# Side-chain replacements in a minibinder against a DUF5069 protein

The target is a DUF5069 domain-containing protein from Verrucomicrobiota, and the sequence used may be just one of its domains. The binding site is a mostly helical surface with adjoining loops.

Target sequence: MNETILSDLTKHAPRSPRVRLGGFAHLPRLIDKGRAKLTGTLGVYEYGEESLLDVEFFNFTGIAADALLQTIAESGGDLEILEWVLENSKLPLLAYEIQAWSQWIENVPGLSTEARAWFAEFSGSLSTPRPDVSTLFEYLDLDDYVRFGGRA

Starting binder, 67 residues: MYTEETIKRIFEKMGNAYVDEDGTIHFEEEDLAKLTEDEVNELGAYMFNKRKYSPKALQSFLAFLNR

Predicted starting complex, target first:
Amino acid sequence: MNETILSDLTKHAPRSPRVRLGGFAHLPRLIDKGRAKLTGTLGVYEYGEESLLDVEFFNFTGIAADALLQTIAESGGDLEILEWVLENSKLPLLAYEIQAWSQWIENVPGLSTEARAWFAEFSGSLSTPRPDVSTLFEYLDLDDYVRFGGRA
Amino acid sequence: MYTEETIKRIFEKMGNAYVDEDGTIHFEEEDLAKLTEDEVNELGAYMFNKRKYSPKALQSFLAFLNR
């Protein structure tokens, strides 16, 4: 596995939160950040309690952040991690529940007060305001793009 | 995220929301229109953490998200 290249989040963004694994939105991004944490290359990104979407995944599944991190360290790839998640959730995860959760985080919650404050600070750093951006996934995609040279 | 105190206030604001004897969450779609975006987000976090909600409550929540 080319862990050094794929896990270095000082050089490129993690996968978009829109990318799904086993129906879970965000999970591929969470894995990328876990790999970067294991190699000390998180850069500006966060894994665990400091990440809003990471917390929502851990809340939904009941899996501890450190347990997932250990599984990421021991696994050969994304499929093995998905299989572990499905086997180790606090309650069995049914396909329709995964779909409903992914729909929720992708399309709502909209901008919470805390998220709006963060996005206002981020937007103030841009040369051009982006009033068209209205969801957390849109803000994360924009933030990823801008952090690595994108023009807002 | 949510706290028990915040969820209690959200349920009071909703009017028809409750948790039954089995721990199942119930509410109506009209209850959701009373909430702020922050409150909807907290309710979602609560629902998906507890994962005990009536089919109607889940359907109402998803329908509200798509309005």

Nothing here is measured: every structure and outcome is computed. Each step makes replacements in the parent, the best binder so far, and is judged against it.

## Step 1: Lys50Glu and Arg51Glu

In the loop between binder helices 3 and 4, Lys50 grazes target Leu91. Arg51 packs against target Phe60, Leu91 and Leu93, hydrogen-bonds to the Leu91 and Pro92 backbone, and forms a salt bridge with Glu97. Does making both glutamate affect binding?

It seems to: predicted binding weakens sharply, and no reliable pose emerges. Negative charge near target Glu97 is a plausible cause, though the two replacements cannot be separated.

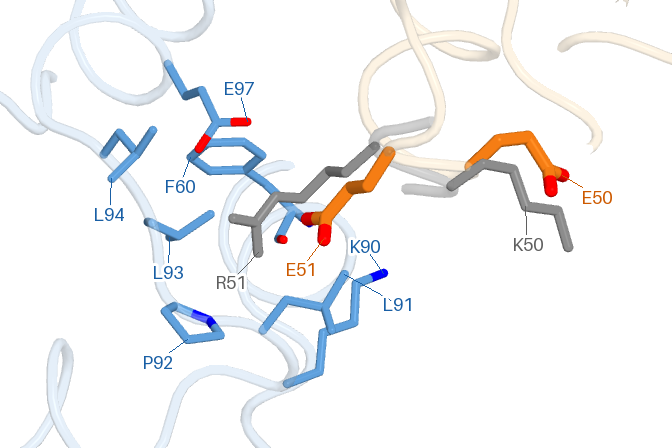
Arg51Glu and Lys50Glu near target Phe60, Leu91 and Glu97, with old side chains gray, new ones orange and target residues blue. In every panel, a dashed line is a polar contact in that particular model; the text counts only contacts that most of the models share.

## Step 2: Gly44Pro

Gly44, in binder helix 3, lightly brushes target Trp104. Would swapping it for proline improve on the parent?

No, the prediction is a setback, with an uncertain pose. Proline lacks the backbone NH that a helix uses, and its ring may also crowd the tryptophan.

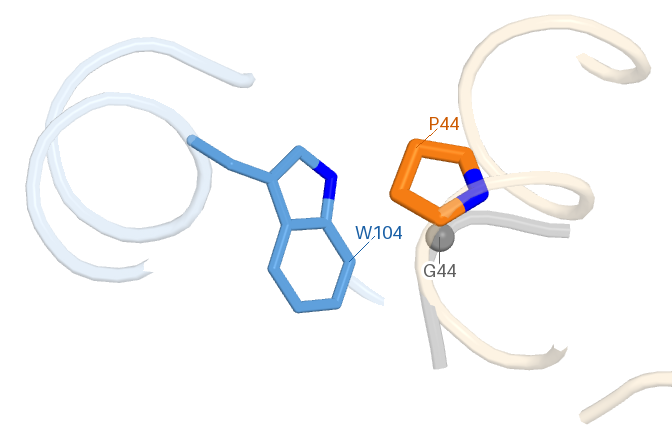
Gly44Pro beside target Trp104.

## Step 3: Arg51Trp

Binder Arg51 offers both nonpolar packing and a charge to pair with target Glu97. Compared with the parent, does a tryptophan version bind better?

No, predicted binding declines. Trp51 packs against target Phe60, Lys90, Leu91 and Leu93 and hydrogen-bonds to the Phe60 backbone. But the salt bridge is gone and binder Asp38 loses target Thr113, so the ring apparently does not repay what it displaces.

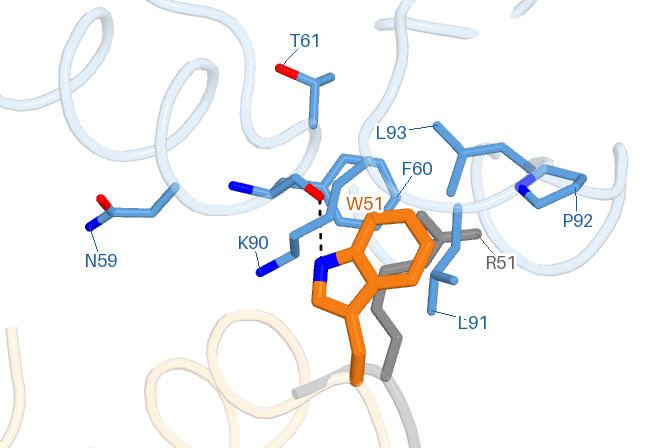
Arg51Trp among target Phe60, Lys90, Leu91 and Leu93.

## Step 4: Gly44Arg

Binder Gly44 sits beside target Trp104 with no side chain. What does arginine here do to recognition?

Predicted recognition suffers badly, and the binder finds no dependable placement. Together with the proline result, this suggests that helix 3 passes too close to the target to make room for either side chain.

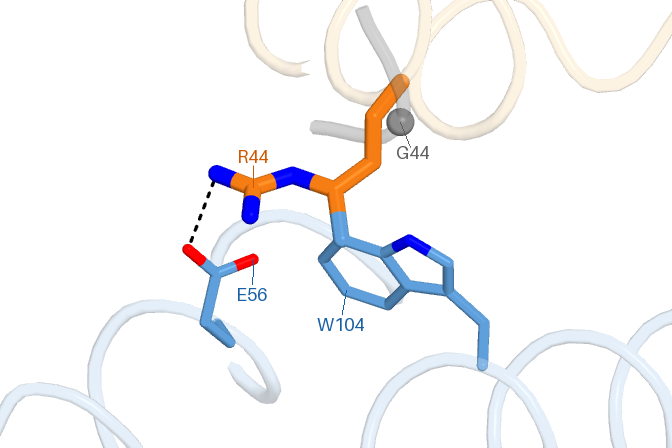
Gly44Arg with target Glu56 and Trp104.

## Step 5: Phe48Leu and Leu65Phe

Phe48, in binder helix 3, nestles among target Phe60, Ala100, Trp101 and Trp104. Leu65, in helix 4, also rests on Trp104. Is exchanging their side chains a keep, a cut or a matter of indifference?

Cut; predicted binding is far worse, with no trustworthy pose. The binder's composition is unchanged, so placement evidently matters, but this pair cannot show which replacement does the harm.

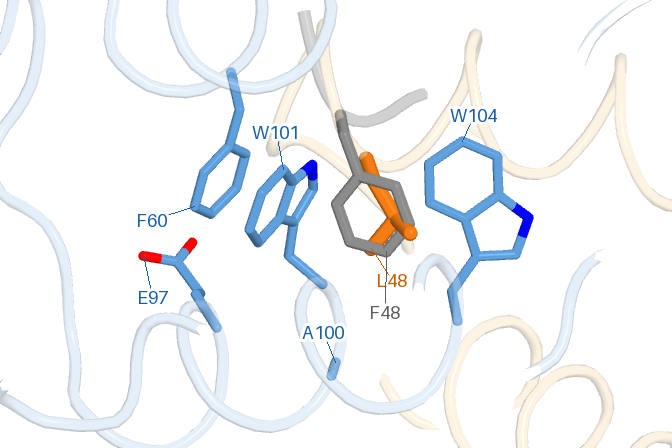
Phe48Leu among target Phe60, Ala100, Trp101 and Trp104.

## Step 6: Asn41His

Asn41, in binder helix 3, packs against target Pro109 and hydrogen-bonds to its backbone. Does histidine affect binding?

It doesn't appear to: the prediction is about level, and the parent stays. His41 gives up Pro109 to lie against target Trp104 and Ser112. Ring packing may roughly offset the lost hydrogen bond.

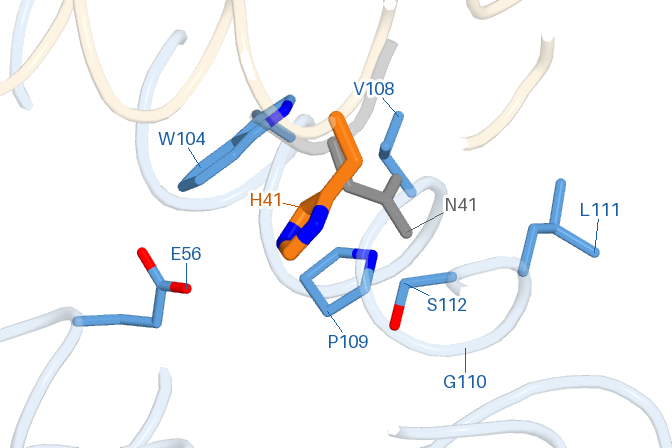
Asn41His near target Trp104, Pro109 and Ser112.

## Step 7: Tyr53Thr

Tyr53, in the binder loop, hydrogen-bonds to target Glu97. Would the threonine variant be an improvement?

Yes, a large predicted improvement, and it becomes the parent. Thr53 makes no lasting target contact, but its neighbours shift. Binder Lys50 gains a backbone-to-backbone hydrogen bond with target Asn59 and packs against Gly62, while binder Lys52 meets target Leu91.

Removing the bulky ring probably lets the loop settle differently. That seems to outweigh the loss of hydrogen bonds from binder positions 1, 38 and 53 to target Glu56, Thr113 and Glu97, respectively.

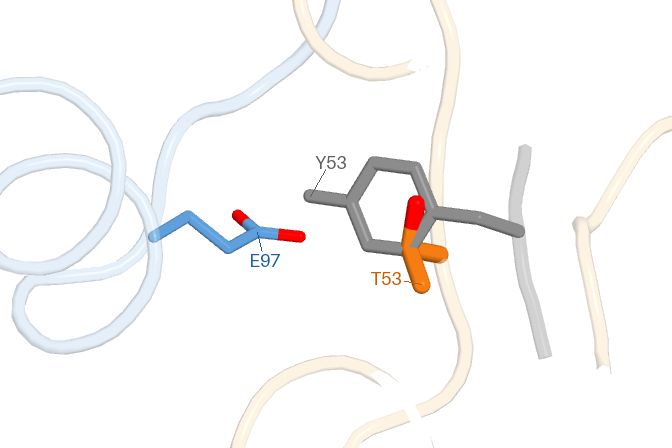
Tyr53Thr with target Glu97.

## Step 8: Asn49Lys

Asn49, in the same binder loop, leans on target Asn59. Does the lysine version bind better than the parent?

No, predicted binding declines steeply. Lys49 still touches Asn59, but binder Lys50 and Lys52 lose the contacts they have just gained, and Arg51 returns to target Phe60 and Leu91. Asparagine may support a loop shape that lysine does not.

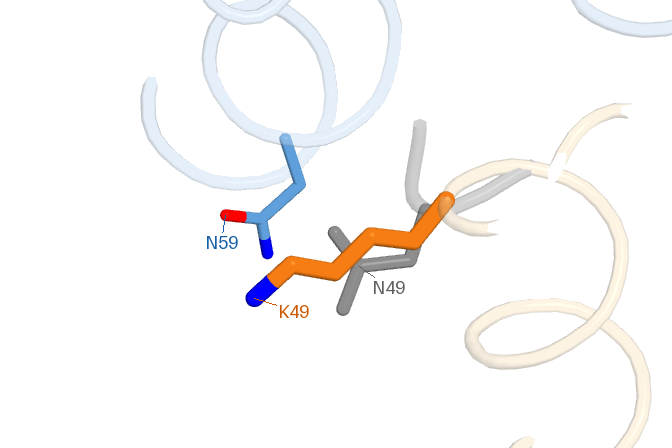
Asn49Lys beside target Asn59.

## Step 9: Asn41Phe and Leu62Tyr

Binder Asn41 now only skims target Trp104, Val108 and Pro109. Leu62, in binder helix 4, packs against target Ala100 and Gln103. How do aromatic rings at both positions change recognition?

Predicted recognition improves, and both are carried forward. Phe41 packs against target Trp104, Val108 and Leu111, and its backbone hydrogen-bonds to Trp104. Tyr62 extends its reach to target Gln99, while binder Leu65 and Asn66 close on Gln103. Fuller coverage of this partly nonpolar surface is a likely explanation, but neither ring can be credited alone.

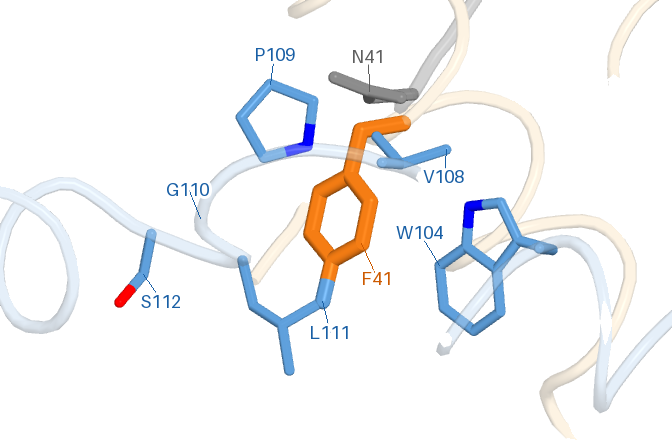
Asn41Phe near target Trp104, Val108 and Leu111.

## Step 10: Arg51Lys

In this parent, binder Arg51 has only glancing contact with target Leu91. Is lysine worth keeping, better cut, or neutral?

Neutral; predicted binding is flat, so arginine stays. Lys51 is just as peripheral, although binder Phe41 picks up target Asn107. With this loop arrangement, either long, positive side chain seems to serve.

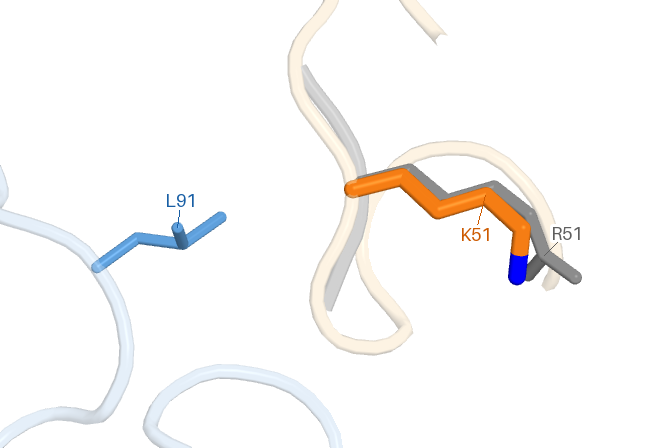
Arg51Lys beside target Leu91.

## Step 11: Gly44Pro and Leu65Ala

Binder Gly44 just reaches target Trp104, and binder Leu65 covers Gln103 and Trp104. Do proline and alanine in their places affect binding?

They seem to: predicted binding weakens greatly, leaving no credible pose. Proline is already unfavorable alone in step 2. Alanine may add to the damage by uncovering Trp104, but its share is unknown.

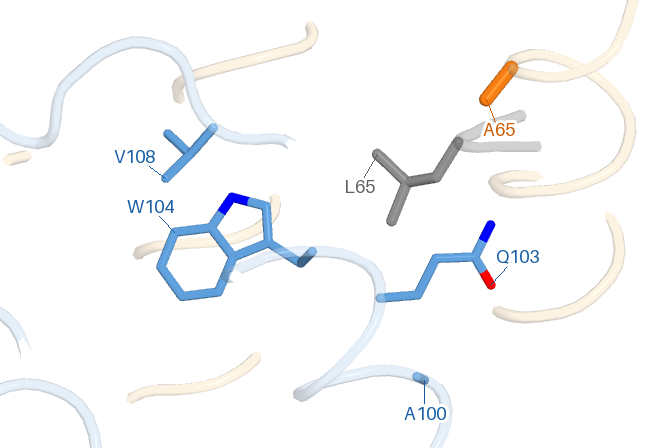
Leu65Ala near target Gln103 and Trp104.

## Step 12: Asp38Glu and Leu65Met

Asp38, in binder helix 3, forms a salt bridge with target Arg116, while binder Leu65 rests on target Gln103 and Trp104. Would glutamate and methionine improve on the parent?

No, the predicted change is lateral, and neither is kept. Glu38 loses the salt bridge and only brushes target Leu111, Ser112 and Thr113. Met65 retains Trp104 and reaches Asn107. Both preserve the original chemistry, which may explain the tolerance, though opposing effects could also cancel.

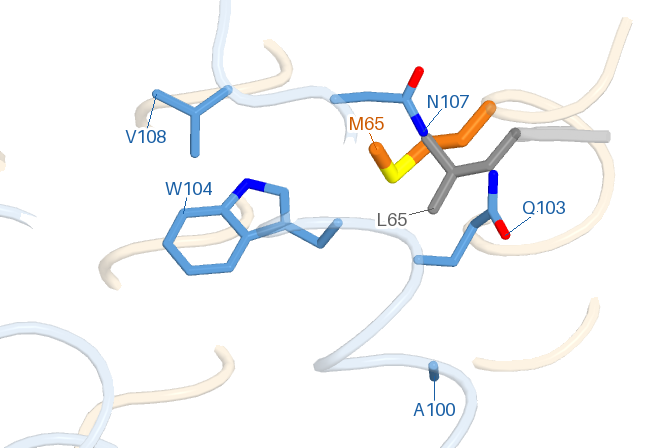
Leu65Met near target Gln103, Trp104 and Asn107.

## Step 13: Phe41Leu and Arg51Ala

Binder Phe41 lies across target Trp104, Val108 and Leu111, whereas binder Arg51 hardly meets target Leu91. Does the version with both shortened bind better?

No, predicted binding falls far below the parent's, and the pose is unresolved. Losing the ring may spoil the packing, or losing arginine may alter the loop or its charge. The pair leaves both possibilities open.

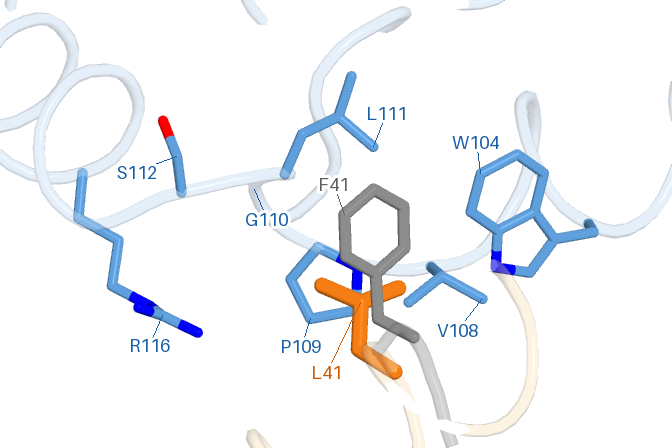
Phe41Leu near target Trp104, Val108 and Leu111, with the variant laid onto the parent's pose.

## Step 14: Glu37Ser

Glu37, in binder helix 3, packs against target Pro109. What is the effect of serine on recognition?

Predicted recognition improves, making this the new parent. Ser37 touches target Leu111 instead, and binder Phe41 loses its backbone hydrogen bond to Trp104. A small, uncharged residue may suit this nonpolar edge better than a carboxylate, though the contacts alone do not explain the gain.

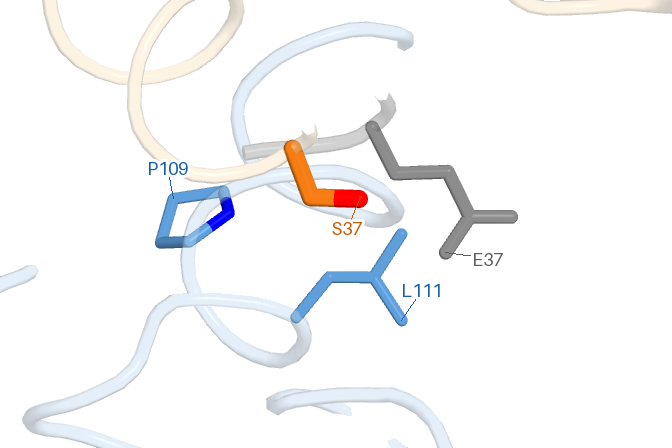
Glu37Ser with target Pro109 and Leu111.

## Step 15: Phe48Leu

Binder Phe48 sits among target Phe60, Ala100, Trp101 and Trp104, and now also shares a backbone hydrogen bond with Phe60. Is leucine, on its own, a keep, a cut or a toss-up?

Cut; predicted binding worsens drastically, with no convincing pose. This isolates a replacement from step 5, in a later parent. Being hydrophobic is apparently not enough: the aromatic pocket seems to need a broad, flat ring.

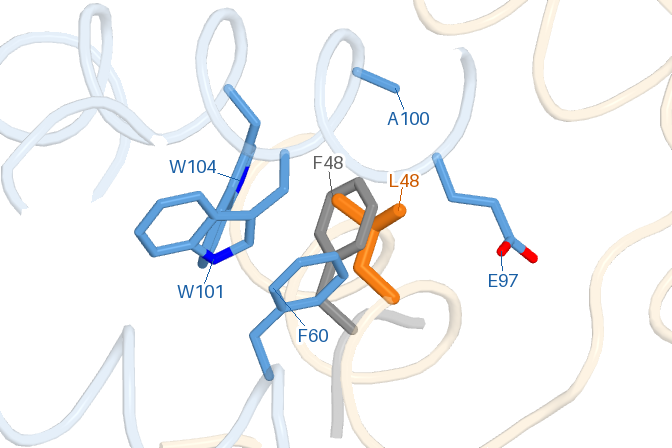
Phe48Leu with target Phe60, Glu97, Ala100, Trp101 and Trp104.

## Step 16: Lys50Val

Binder Lys50 packs against target Gly62 and Lys90, and its backbone hydrogen-bonds to that of Asn59. Does valine affect binding?

It seems to: predicted binding weakens markedly. Val50 holds no stable target contact, and binder Phe48 loses its backbone bond to target Phe60. A new hydrogen bond from binder Asn49 to target Glu56 does not compensate. Valine, short and branched near the backbone, may be unable to preserve the loop's shape or reach.

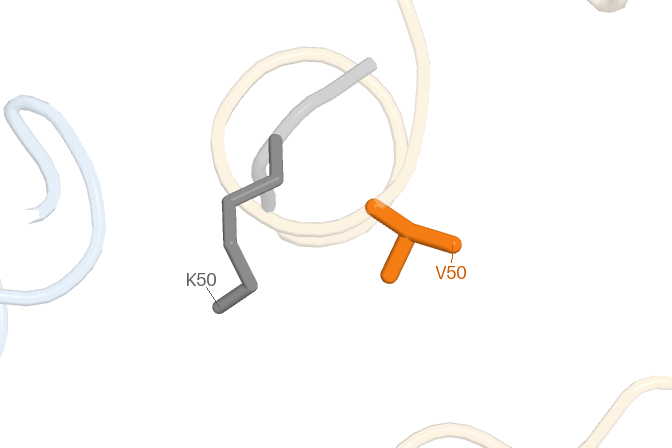
Lys50Val, with the old binder laid onto the new pose and no target residue near enough to draw.

## Step 17: Phe48Val and Asn66His

Binder Phe48 occupies the target's aromatic pocket, and Asn66, in binder helix 4, packs against and hydrogen-bonds to target Gln103. Would the valine and histidine variant be an improvement?

No, it is a major predicted setback, without a settled pose. Valine is smaller even than leucine, so an underfilled pocket is the likely cause. His66 cannot be judged separately.

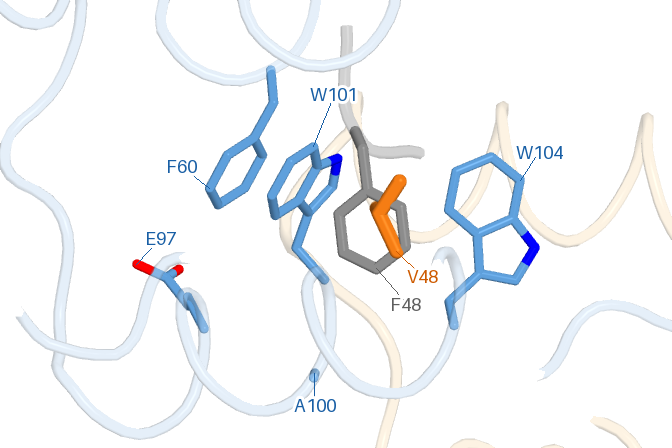
Phe48Val among target Phe60, Ala100, Trp101 and Trp104.

## Step 18: Thr53Tyr

Binder Thr53 has no persistent contact with the target. Does restoring tyrosine give better binding than the parent?

No, predicted binding declines, and threonine stays. Tyr53 regains its hydrogen bond to target Glu97 and packs against it, while binder Asn49 and Arg51 recover earlier contacts. However, binder Phe48 and Lys50 lose their backbone bonds to target Phe60 and Asn59. This reversal supports the inference that the loop's arrangement matters more than the tyrosine's own contact.

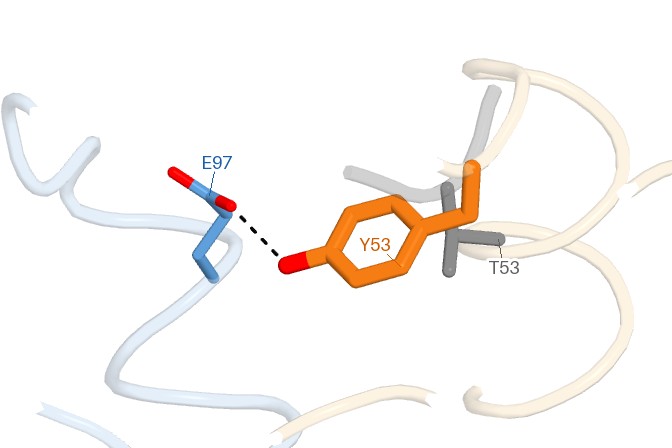
Thr53Tyr with target Glu97.

## The resulting binder

The best design comes from step 14 and carries Glu37Ser, Asn41Phe, Tyr53Thr and Leu62Tyr. It is predicted to bind far better than the start, with a confidently modelled interface.

Final sequence: MYTEETIKRIFEKMGNAYVDEDGTIHFEEEDLAKLTSDEVFELGAYMFNKRKTSPKALQSFYAFLNR

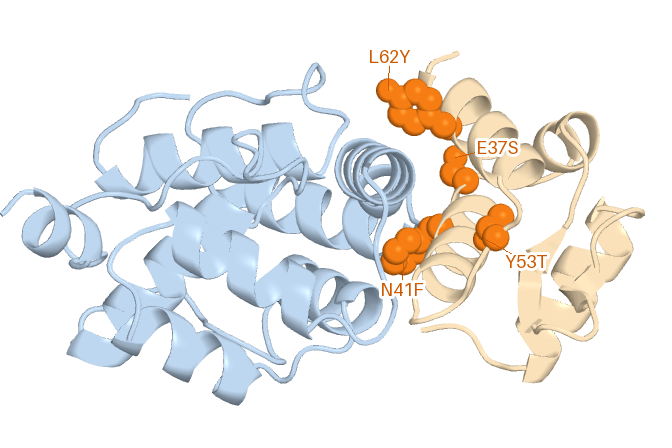
The whole final complex, with the target pale blue, the binder pale orange and side chains that differ from the start as orange spheres.

## What this target wants from a binder

The predictions favor a nonpolar core built around target Trp104. Binder Phe48 fills the pocket that Trp104 forms with Phe60, Ala100 and Trp101, and binder Phe41, Ala45, Phe61 and Leu65 also pack against Trp104. Position 48 appears to need its ring, while glycine at 44 probably allows a close approach.

Around that core, the models favor Phe41 and Tyr62, tested only together, and a small, neutral serine at 37 beside target Leu111. Along binder helix 4, Leu58 covers target Tyr96 and Ala100, and Tyr62 and Asn66 hydrogen-bond to target Gln99 and Gln103, respectively.

In the binder loop, the preferred combination is Asn49, Lys50, arginine or lysine at 51, and threonine at 53. It accompanies backbone hydrogen bonds to target Asn59 and Phe60 and, in the final model, a salt bridge from binder Lys52 to target Glu97.

The predictions argue against smaller aliphatic residues at 48, proline or arginine at 44, lysine at 49, valine at 50, tryptophan at 51 and paired glutamates at 50 and 51. They also disfavor tyrosine at 53, whose hydrogen bond seems to cost the loop a better fit.